# A minibinder for a Dechloromonas barstar domain

A single phenylalanine stands out as the only aromatic residue in a helical, strongly acidic site on a barstar (barnase inhibitor) domain-containing protein from Dechloromonas. The binder designed against this site is a helical miniprotein of 68 residues. All structures and binding outcomes here come from prediction, and none is measured.

Target sequence: MTQPLTLRAEHNGVYYLSAERRPAFEAQAQAGQQSIQTIDLARHSTISGALKKIGSTLHFPAWYGANLDALFDCLTDAEWLTENGRIISIFGTQRLCAAQPEAFATLLEVLQSAAETLRTDSILFWVLLDTPNPALNTLPEA

Starting binder: SAMRAMRRAARRRSPEERRLYVHILLKEFLRKYGRELLKDPEAFDRIKEIFLALPDPVLDRIDDEVDQ

Co-folded model of the target and the binder:
């Protein structure tokens, strides 16, 4: 029985995942004993609101100031991290992307930087987004 | 990587984006070369001010070293 190669720390990154493919991906992650944490940004059109929603959903510590520096620090913080790593699905990002495209691009850069940082430590960290973007990694076909 | 190149270029768009770039670069640098300093917020802030004052070509060399 072949393990899915796409759920490894060496492939940490920010990926596009369509709503159509999400159930199959979640089933694959559950089979590999990886939980997916889901963040709903559908009601958020500003980076400030999105950062607050991310922090509350992921239970960031009280020192999280809901800014991009703090996002990176929390995502890479040893006390927040688990030894099994994380898969984070962020959906409903179309409104934020349309309203604040430069802030959205910076958010992607921070998420990718966290993924690269954690790859060096062999800590699983994948982010899945439901808005297509040329900068996003491509998932292997199922 | 394309995202790393975009992040490096972003430091010229505003003082806030330069601070973010330097913050992340310093975290990456210390994780590789001085991990114990990540536990010392005052030391981190002092080194961050030094990094913020560095010329872009010097930051580029540091960024390349971290990316290895």
């Amino acid at each position: 029985m072949t393990q899915p190669l796409t759920l490894r720390a060496e492939h940490n990154g920010v990926y596009y995942l369509s709503a159509e493919r999400r159930p199959a991906f979640e089933a694959q992650a559950q089979a590999g004993q990886q939980s997916i944490q889901t963040i709903d940004l559908a009601r958020h059109s500003t980076i400030s609101g999105a950062l607050k929603k991310i922090g509350s959903t992921l239970h960031f510590p009280a020192w999280y100031g809901a800014n991009l520096d703090a996002l990176f620090d929390c995502l890479t913080d040893a006390e927040w991290l688990t030894e099994n790593g994380r898969i984070i699905s962020i959906f409903g990002t179309q409104r934020l992307c349309a309203a604040q495209p430069e802030a959205f691009a910076t958010l992607l850069e921070v998420l990718q930087s966290a993924a690269e940082t954690l790859r060096t430590d062999s800590i699983l960290f994948w982010v899945l987004l439901d808005t297509p973007n040329p900068a996003l990694n491509t998932l292997p076909e199922a | 990587s394309a995202m790393r190149a975009m992040r490096r270029a972003a430091r010229r768009r505003s003082p806030e984006e330069r601070r973010l770039y330097v913050h992340i670069l310093l975290k990456e640098f210390l994780r590789k070369y001085g991990r114990e300093l990540l536990k010392d917020p005052e030391a981190f802030d002092r080194i961050k001010e030094i990094f913020l004052a560095l010329p872009d070509p010097v930051l580029d060399r540091i960024d390349d070293e971290v990316d290895q």

The binder's first helix runs along the target's Glu109, Gln112, Ser113 and Glu116. Its second crosses Leu68, Asp69, Phe72, Asp73 and Val110 and reaches Asp121. Below, residues numbered 68 or higher belong to the target, and lower ones to the binder. Each variant is built on, and compared with, the best design so far, called the parent.

## Ser1Thr and Leu20Trp

Ser1, at the binder's tip, hydrogen-bonds to the target's Glu116, while Leu20 in helix 2 rests against Leu68, Asp69 and Val110. Ser1Thr with Leu20Trp likely makes a much looser binder than the parent. No reliable complex emerges, and the parent stays. Tryptophan may be too bulky for the space leucine fills, though the two changes are not separated.

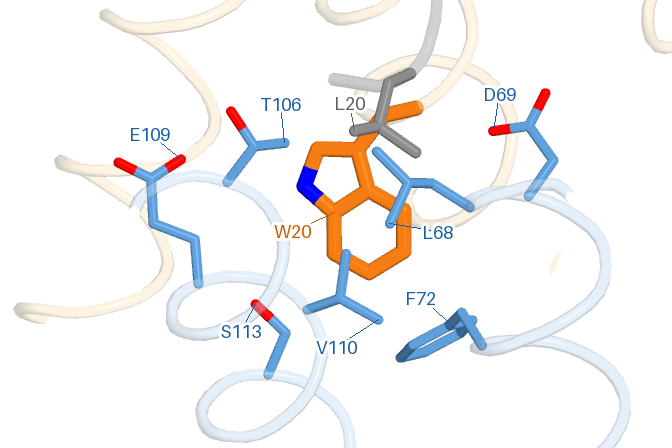
Leu20Trp near the target's Leu68, Asp69 and Val110, with the old side chain gray, the new one orange and target residues blue. In every panel, a dashed line is a polar contact in that particular model; a bond that most other predictions lack is treated as absent in the text.

## Met6Glu and Lys27Ile

Met6 in helix 1 only grazes the target's Glu109. Lys27 in helix 2 lies against Phe72 and forms a salt bridge with Asp73. Due to Met6Glu and Lys27Ile, the predicted interaction is severely undermined. The binder finds no dependable placement, and both changes are dropped. Either could be responsible, since one adds a negative charge beside an acidic surface and the other removes a positive one.

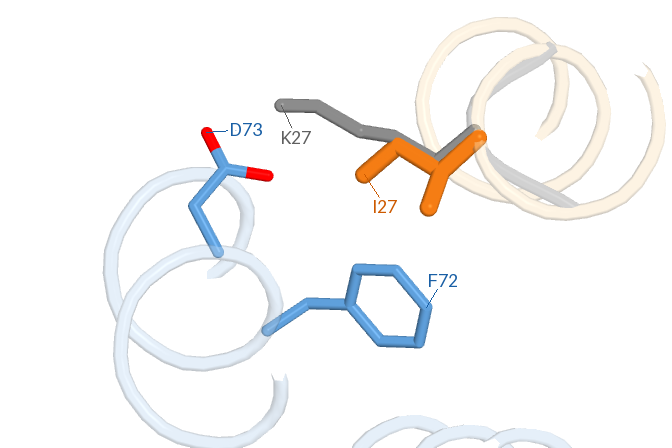
Lys27Ile beside the target's Phe72 and Asp73, with the variant overlaid on the parent's pose.

## His23Arg

His23 in helix 2 nestles against the target's Asp69 and Asp73 and hydrogen-bonds to the latter. Following His23Arg, the binder is predicted to bind far more weakly. Its position becomes uncertain, so histidine stays. Arginine would seem to suit two aspartates, which suggests that the compact ring's fit matters more here than positive charge.

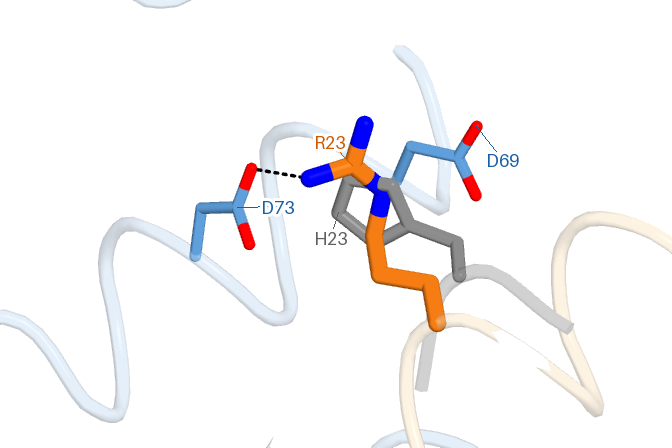
His23Arg next to the target's Asp69 and Asp73.

## Arg4His

Arg4, early in helix 1, forms a salt bridge with the target's Glu116. With Arg4His, the binder may well bind more avidly, according to the prediction, and this variant becomes the parent.

His4 has no stable contact in this model. The Ser1 hydrogen bond and Met3's contact with Ala135 disappear too. One like-charge pairing, Glu28 with Glu116, goes away, while another, Glu17 with Glu102, appears. These contacts do not clearly explain the gain, but the salt bridge seems dispensable.

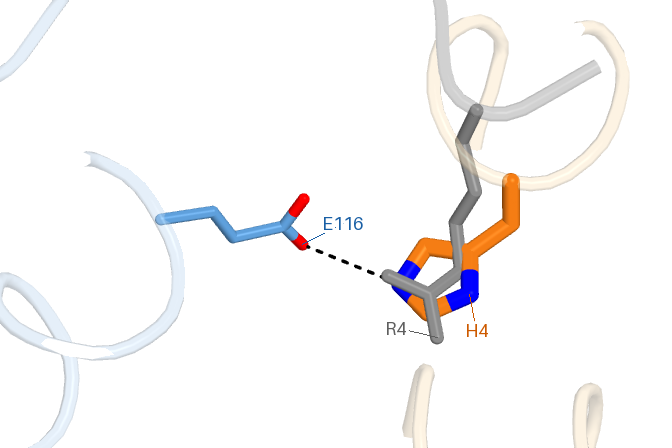
Arg4His near the target's Glu116.

## Ala10Tyr and Asp45Asn

Ala10 in helix 1 just brushes the target's Glu109, and Asp45 in helix 4 has no regular contact. On Ala10Tyr with Asp45Asn, predicted binding goes down, so neither is kept.

Tyr10 lies against Glu109, and Asn45 stays clear of the target. The binder's Arg13 loses a salt bridge to Glu109, and Glu17 leaves Glu102. The large ring may crowd Glu109, although its effect is not isolated.

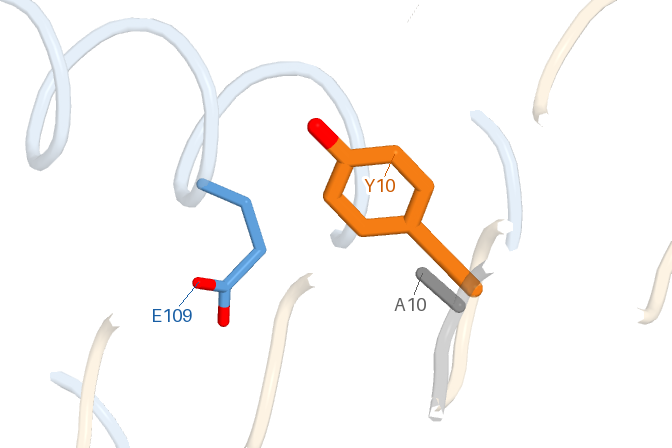
Ala10Tyr beside the target's Glu109.

## Met3Leu and Lys48Met

Met3 in helix 1 leans on the target's Gln112, and Lys48 in helix 4 pairs with Asp69. Carrying Met3Leu and Lys48Met, the binder is probably stronger than the parent in the prediction, and both changes go forward.

Leu3 keeps the Gln112 contact, while Met48 makes no lasting one. The Arg13 bridge to Glu109 is lost here too, so that loss need not be harmful, and Glu17 again leaves Glu102. Less flexible leucine may seat the helix better, but neither change can be credited alone.

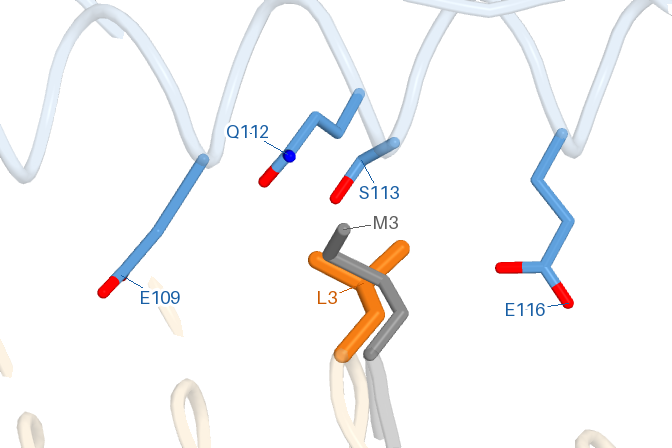
Met3Leu among the target's Glu109, Gln112, Ser113 and Glu116.

## Ile24Leu

Ile24 in helix 2 sits against the target's Phe72. Ile24Leu likely makes the binder looser than the parent, and isoleucine is retained.

Leu24 still meets Phe72, but the binder's Arg31 trades its hydrogen bond to the Thr76 backbone for one to Thr120. The two side chains are isomers, so shape is the probable cause: isoleucine's branch near the backbone may fit the ring better.

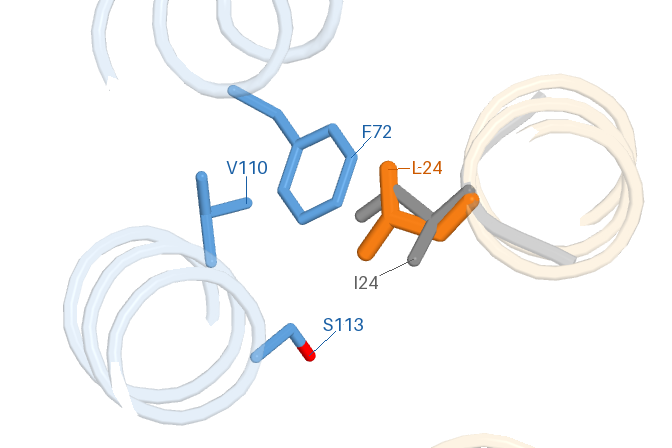
Ile24Leu with the target's Phe72, Val110 and Ser113.

## His23Tyr and Lys27Ile

His23 and Lys27, a helical turn apart, both engage the target's Asp73, and they also touch Asp69 and Phe72, respectively. Due to His23Tyr and Lys27Ile, the modelled interaction is badly undermined. No trustworthy pose results, and the parent stands. Replacing both partners of Asp73 plausibly leaves its carboxylate covered but poorly satisfied.

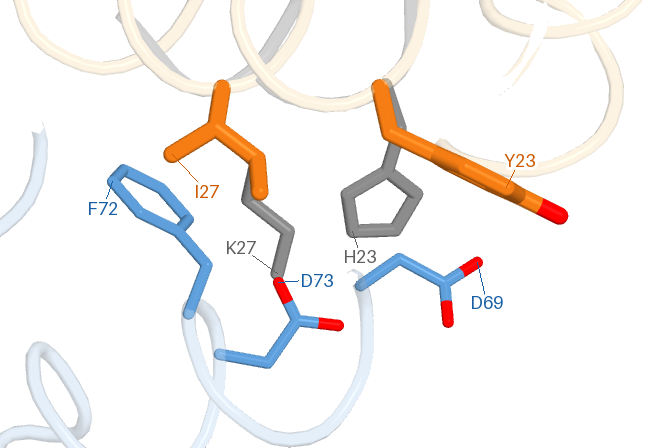
His23Tyr and Lys27Ile by the target's Asp69, Phe72 and Asp73, with the variant overlaid on the parent's pose.

## Arg13Val

Arg13, late in helix 1, makes only glancing contact with the target's Glu102 and Thr106. Following Arg13Val, the binder is expected to bind much more weakly, and the change is discarded.

Val13 has no consistent contact, and the binder shifts. Leu3 moves from Gln112 to Val110, Arg7 leaves Ser113 for Asp69 and Phe72, and Leu20 loses Leu68. Arginine may help orient the binder through longer-range attraction to the acids, or valine, a poor helix former, may disturb helix 1.

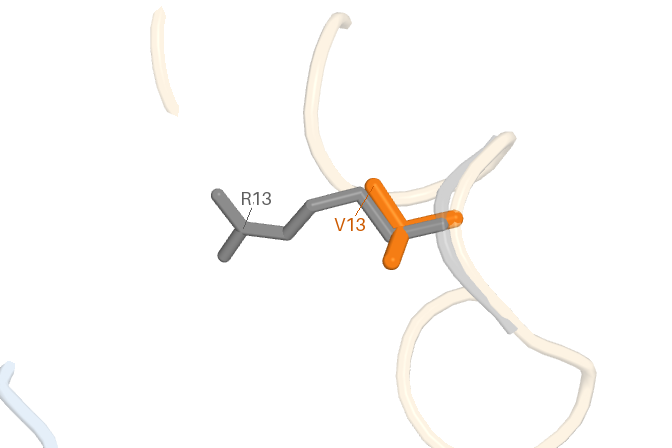
Arg13Val, with the parent binder overlaid on the new pose and no target residue near enough to draw.

## Leu20Ile and Arg31Thr

Leu20 contacts the target's Leu68, Asp69 and Val110. Arg31, further along helix 2, hydrogen-bonds to the Thr76 backbone, lies on Thr117 and pairs with Asp121. With Leu20Ile and Arg31Thr, the modelled binder may well bind far less avidly, so the parent is kept.

Ile20 reaches only Leu68, and Thr31 loses all of arginine's contacts. A regained bridge from Arg13 to Glu109 does not compensate. Both new side chains seem to lack the necessary reach, though their shares of the loss are unknown.

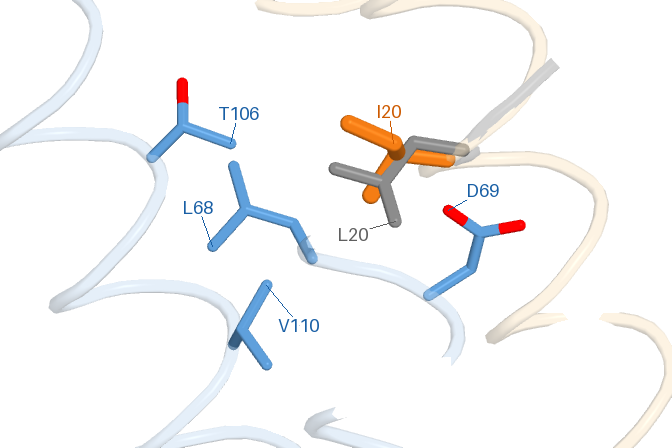
Leu20Ile among the target's Leu68, Asp69, Thr106 and Val110.

## Leu3Met and Arg61Ala

Leu3 rests on the target's Gln112, whereas Arg61 in helix 5 has no persistent contact. For Leu3Met with Arg61Ala, computed binding goes down, and neither is adopted.

Met3 spreads over Gln112, Ser113 and Glu116, while Ala61 stays off the target, so broader contact does not guarantee a better design. The result agrees with a preference for leucine at position 3, but losing Arg61's charge could also matter.

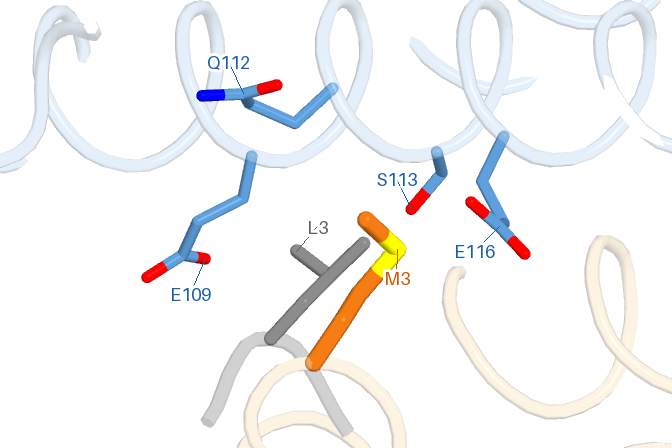
Leu3Met against the target's Glu109, Gln112, Ser113 and Glu116.

## Leu3Pro and Ile24Trp

Leu3 and Ile24 provide nonpolar contacts with the target's Gln112 and Phe72, respectively. Carrying Leu3Pro and Ile24Trp, the binder is predicted to be far weaker than the parent. It settles into no credible pose, and both changes are set aside. Proline may distort the start of helix 1, and tryptophan may not fit beside Phe72.

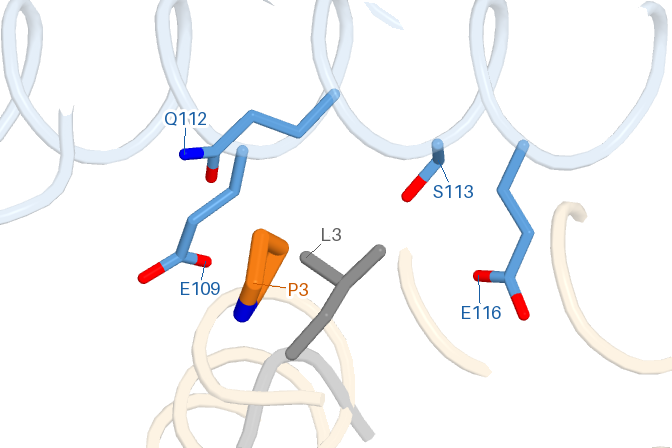
Leu3Pro near the target's Glu109, Gln112, Ser113 and Glu116, with the variant overlaid on the parent's pose.

## Ala10Ser and Lys32Leu

Ala10 sits at the fringe of the target's Glu109, and Lys32 in helix 2 makes no sustained contact. Ala10Ser with Lys32Leu likely gives a tighter binder in the prediction, and it becomes the new parent.

Ser10 hydrogen-bonds to Glu109, while Leu32 remains out of contact. A small hydroxyl group seems well suited to meeting the carboxylate without crowding it, although Leu32 could contribute through the binder's own fold.

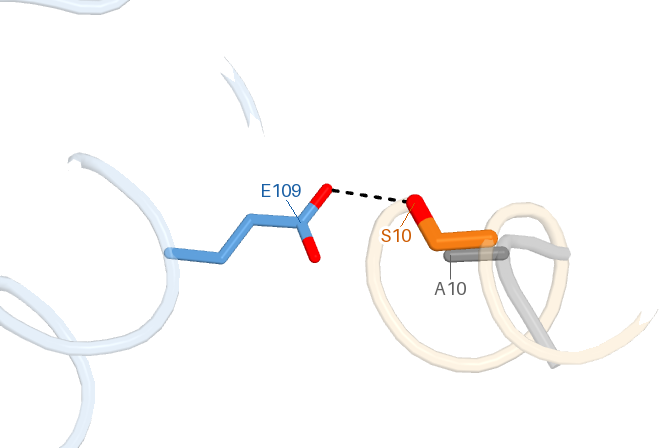
Ala10Ser next to the target's Glu109.

## Arg31Ser and Arg35Ser

Arg31 and Arg35, the latter in helix 3, both form salt bridges with the target's Asp121, and Arg31 also covers Thr117. Due to Arg31Ser and Arg35Ser, the predicted interaction is undermined, so the arginines stay. Neither serine holds a contact. This end of the site appears to reward long, positive side chains.

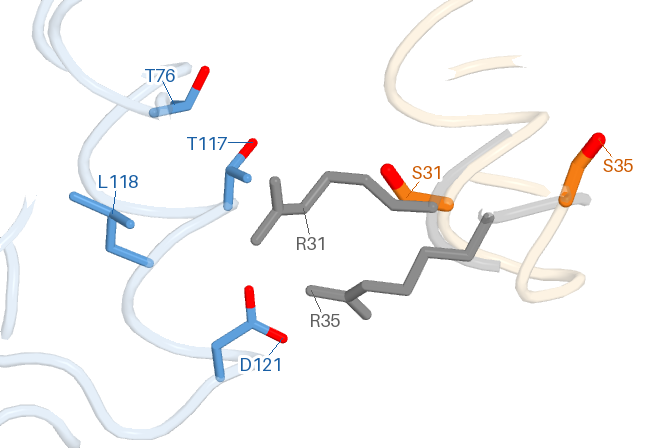
Arg31Ser and Arg35Ser with the target's Thr76, Thr117, Leu118 and Asp121.

## Leu20Met and His23Met

Leu20 lies on the target's Leu68, Asp69 and Val110, and neighboring His23 touches Asp69 and hydrogen-bonds to Asp73. Following Leu20Met and His23Met, the binder is expected to bind far more weakly. The complex is no longer well defined, and the pair is dropped. Methionine cannot donate histidine's hydrogen bond, and it may match leucine's spot poorly.

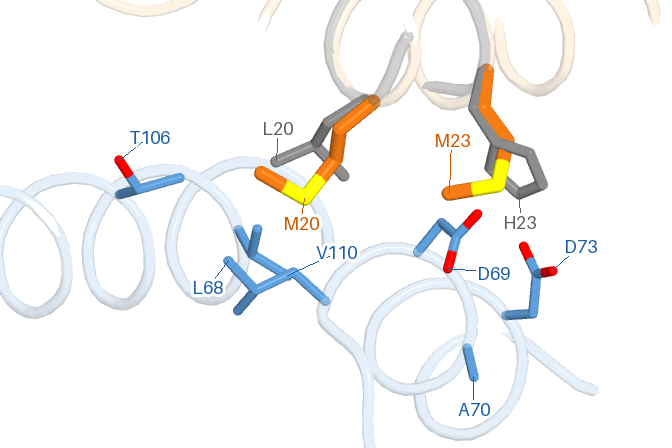
Leu20Met and His23Met near the target's Leu68, Asp69, Asp73 and Val110, with the variant overlaid on the parent's pose.

## His23Asn

In the parent, His23 still spans the target's Asp69 and Asp73 and hydrogen-bonds to Asp73. With His23Asn, the prediction is for much less avid binding. No convincing pose is found, and histidine remains. Asparagine, like arginine, can donate hydrogen bonds, so the position probably depends on the ring's particular shape and reach.

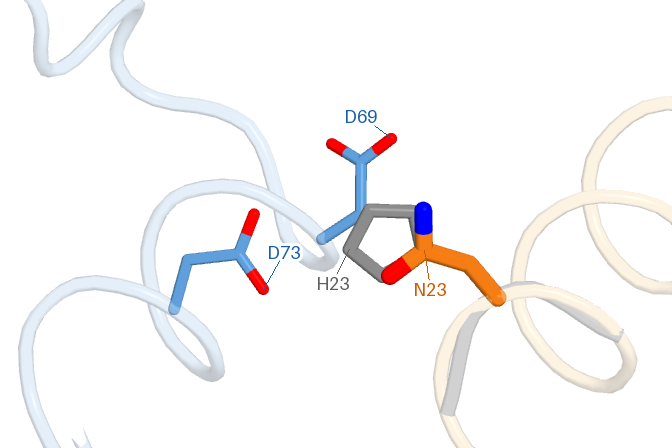
His23Asn by the target's Asp69 and Asp73, with the variant overlaid on the parent's pose.

## Arg7Glu and Ser10Thr

In helix 1, Arg7 lies along the target's Glu109 and hydrogen-bonds to Ser113, while Ser10 bonds to Glu109. For Arg7Glu with Ser10Thr, predicted binding goes down sharply, and the parent is unchanged.

Neither new residue keeps a contact. Leu3 leaves Gln112, and His4 loses a hydrogen bond that it makes to Glu116 in this parent. Met6 now meets Glu109, Ile24 touches Ser113, and Glu28 turns from Glu116 to bond with Thr117, but these gains fall short. Repulsion between Glu7 and the target's acids is a plausible cause, though threonine may share the blame.

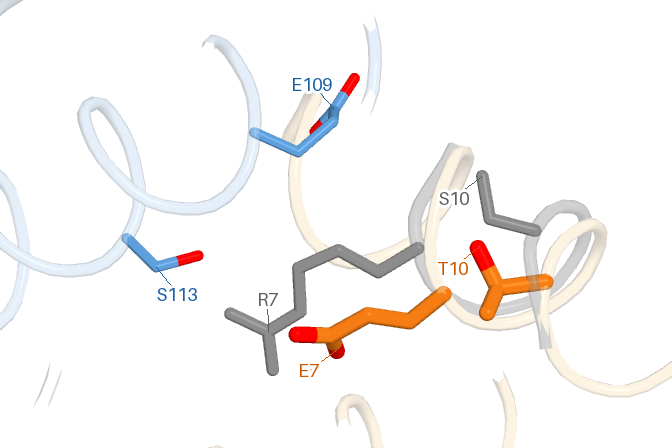
Arg7Glu and Ser10Thr beside the target's Glu109 and Ser113.

## Ile24Phe

Ile24 remains in contact with the target's Phe72. Carrying Ile24Phe, the binder is probably much weaker than the parent by prediction. It has no reliable placement, and the change is not kept. Pairing two aromatic rings might look attractive, but together with the leucine and tryptophan variants, this points to a snug space that suits isoleucine's shape.

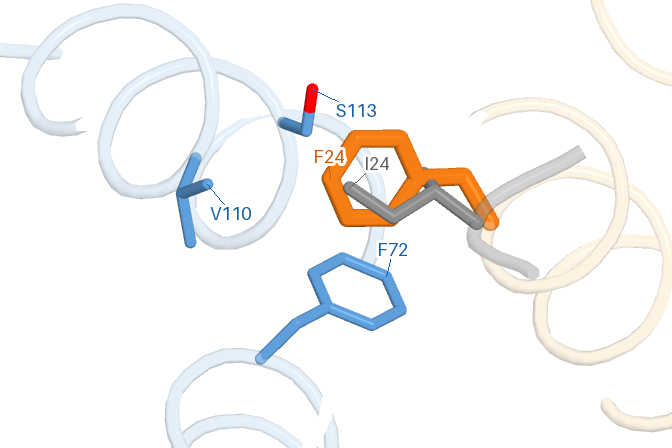
Ile24Phe among the target's Phe72, Val110 and Ser113.

## Arg7Met and Asp67Glu

Arg7 contacts the target's Glu109 and Ser113, and Asp67 in helix 5 sits near the like-charged Glu116. Arg7Met with Asp67Glu likely makes a far looser binder, and the parent is retained.

Neither Met7 nor Glu67 holds a contact. Ala2 moves onto Gln112 and Ser113 and bonds to Glu116 through its backbone, while Leu3, His4 and Ser10 lose their partners. Both variants lacking Arg7 disturb these helix 1 contacts, suggesting that its charged, hydrogen-bonding tip holds the helix in register, though neither isolates it.

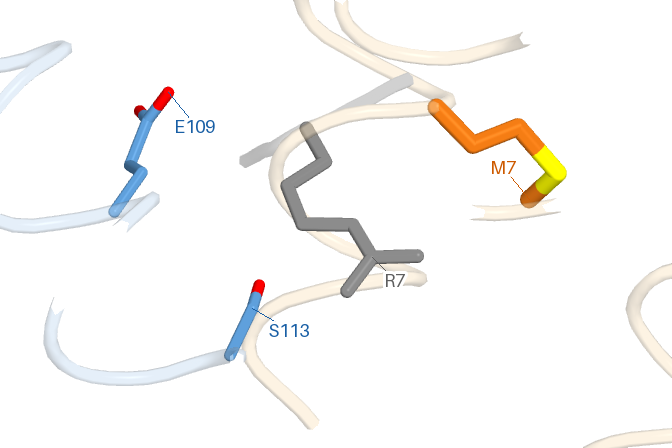
Arg7Met near the target's Glu109 and Ser113.

## The resulting design

The best design carries Met3Leu, Arg4His, Ala10Ser, Lys32Leu and Lys48Met. It is predicted to bind far better than the starting design, with a confidently modelled interface.

Final binder: SALHAMRRASRRRSPEERRLYVHILLKEFLRLYGRELLKDPEAFDRIMEIFLALPDPVLDRIDDEVDQ

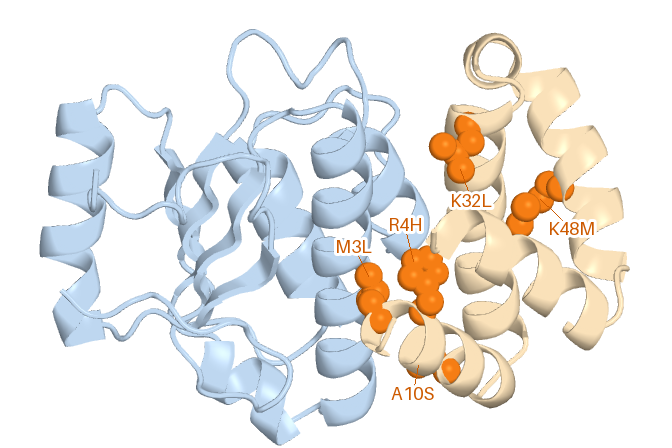
The final complex, with the target pale blue, the binder pale orange and side chains that differ from the start as orange spheres.

## What the target wants

The predictions favor keeping the contact face of helix 2 intact: Leu20 on the target's Leu68, Asp69 and Val110, His23 bonded to Asp73, Ile24 against Phe72, and Lys27 touching both Phe72 and Asp73. The evidence is most direct for His23 and Ile24, where single replacements lower predicted binding. Beyond them, long positive side chains at 31 and 35 suit Asp121.

In helix 1, the predictions favor Arg7 on Glu109 and Ser113, histidine at 4 near Glu116, and arginine at 13 despite its light contact. Leucine at 3 and a small hydrogen-bond donor at 10 also appear helpful, though both arrive alongside other changes.

The predictions disfavor large aromatics at 20 and 24, the replacements tried for His23, and probably new acids on the face of helix 1. Positive charge appears useful only where it fits, since the design improves while giving up the salt bridges of Arg4 and Lys48.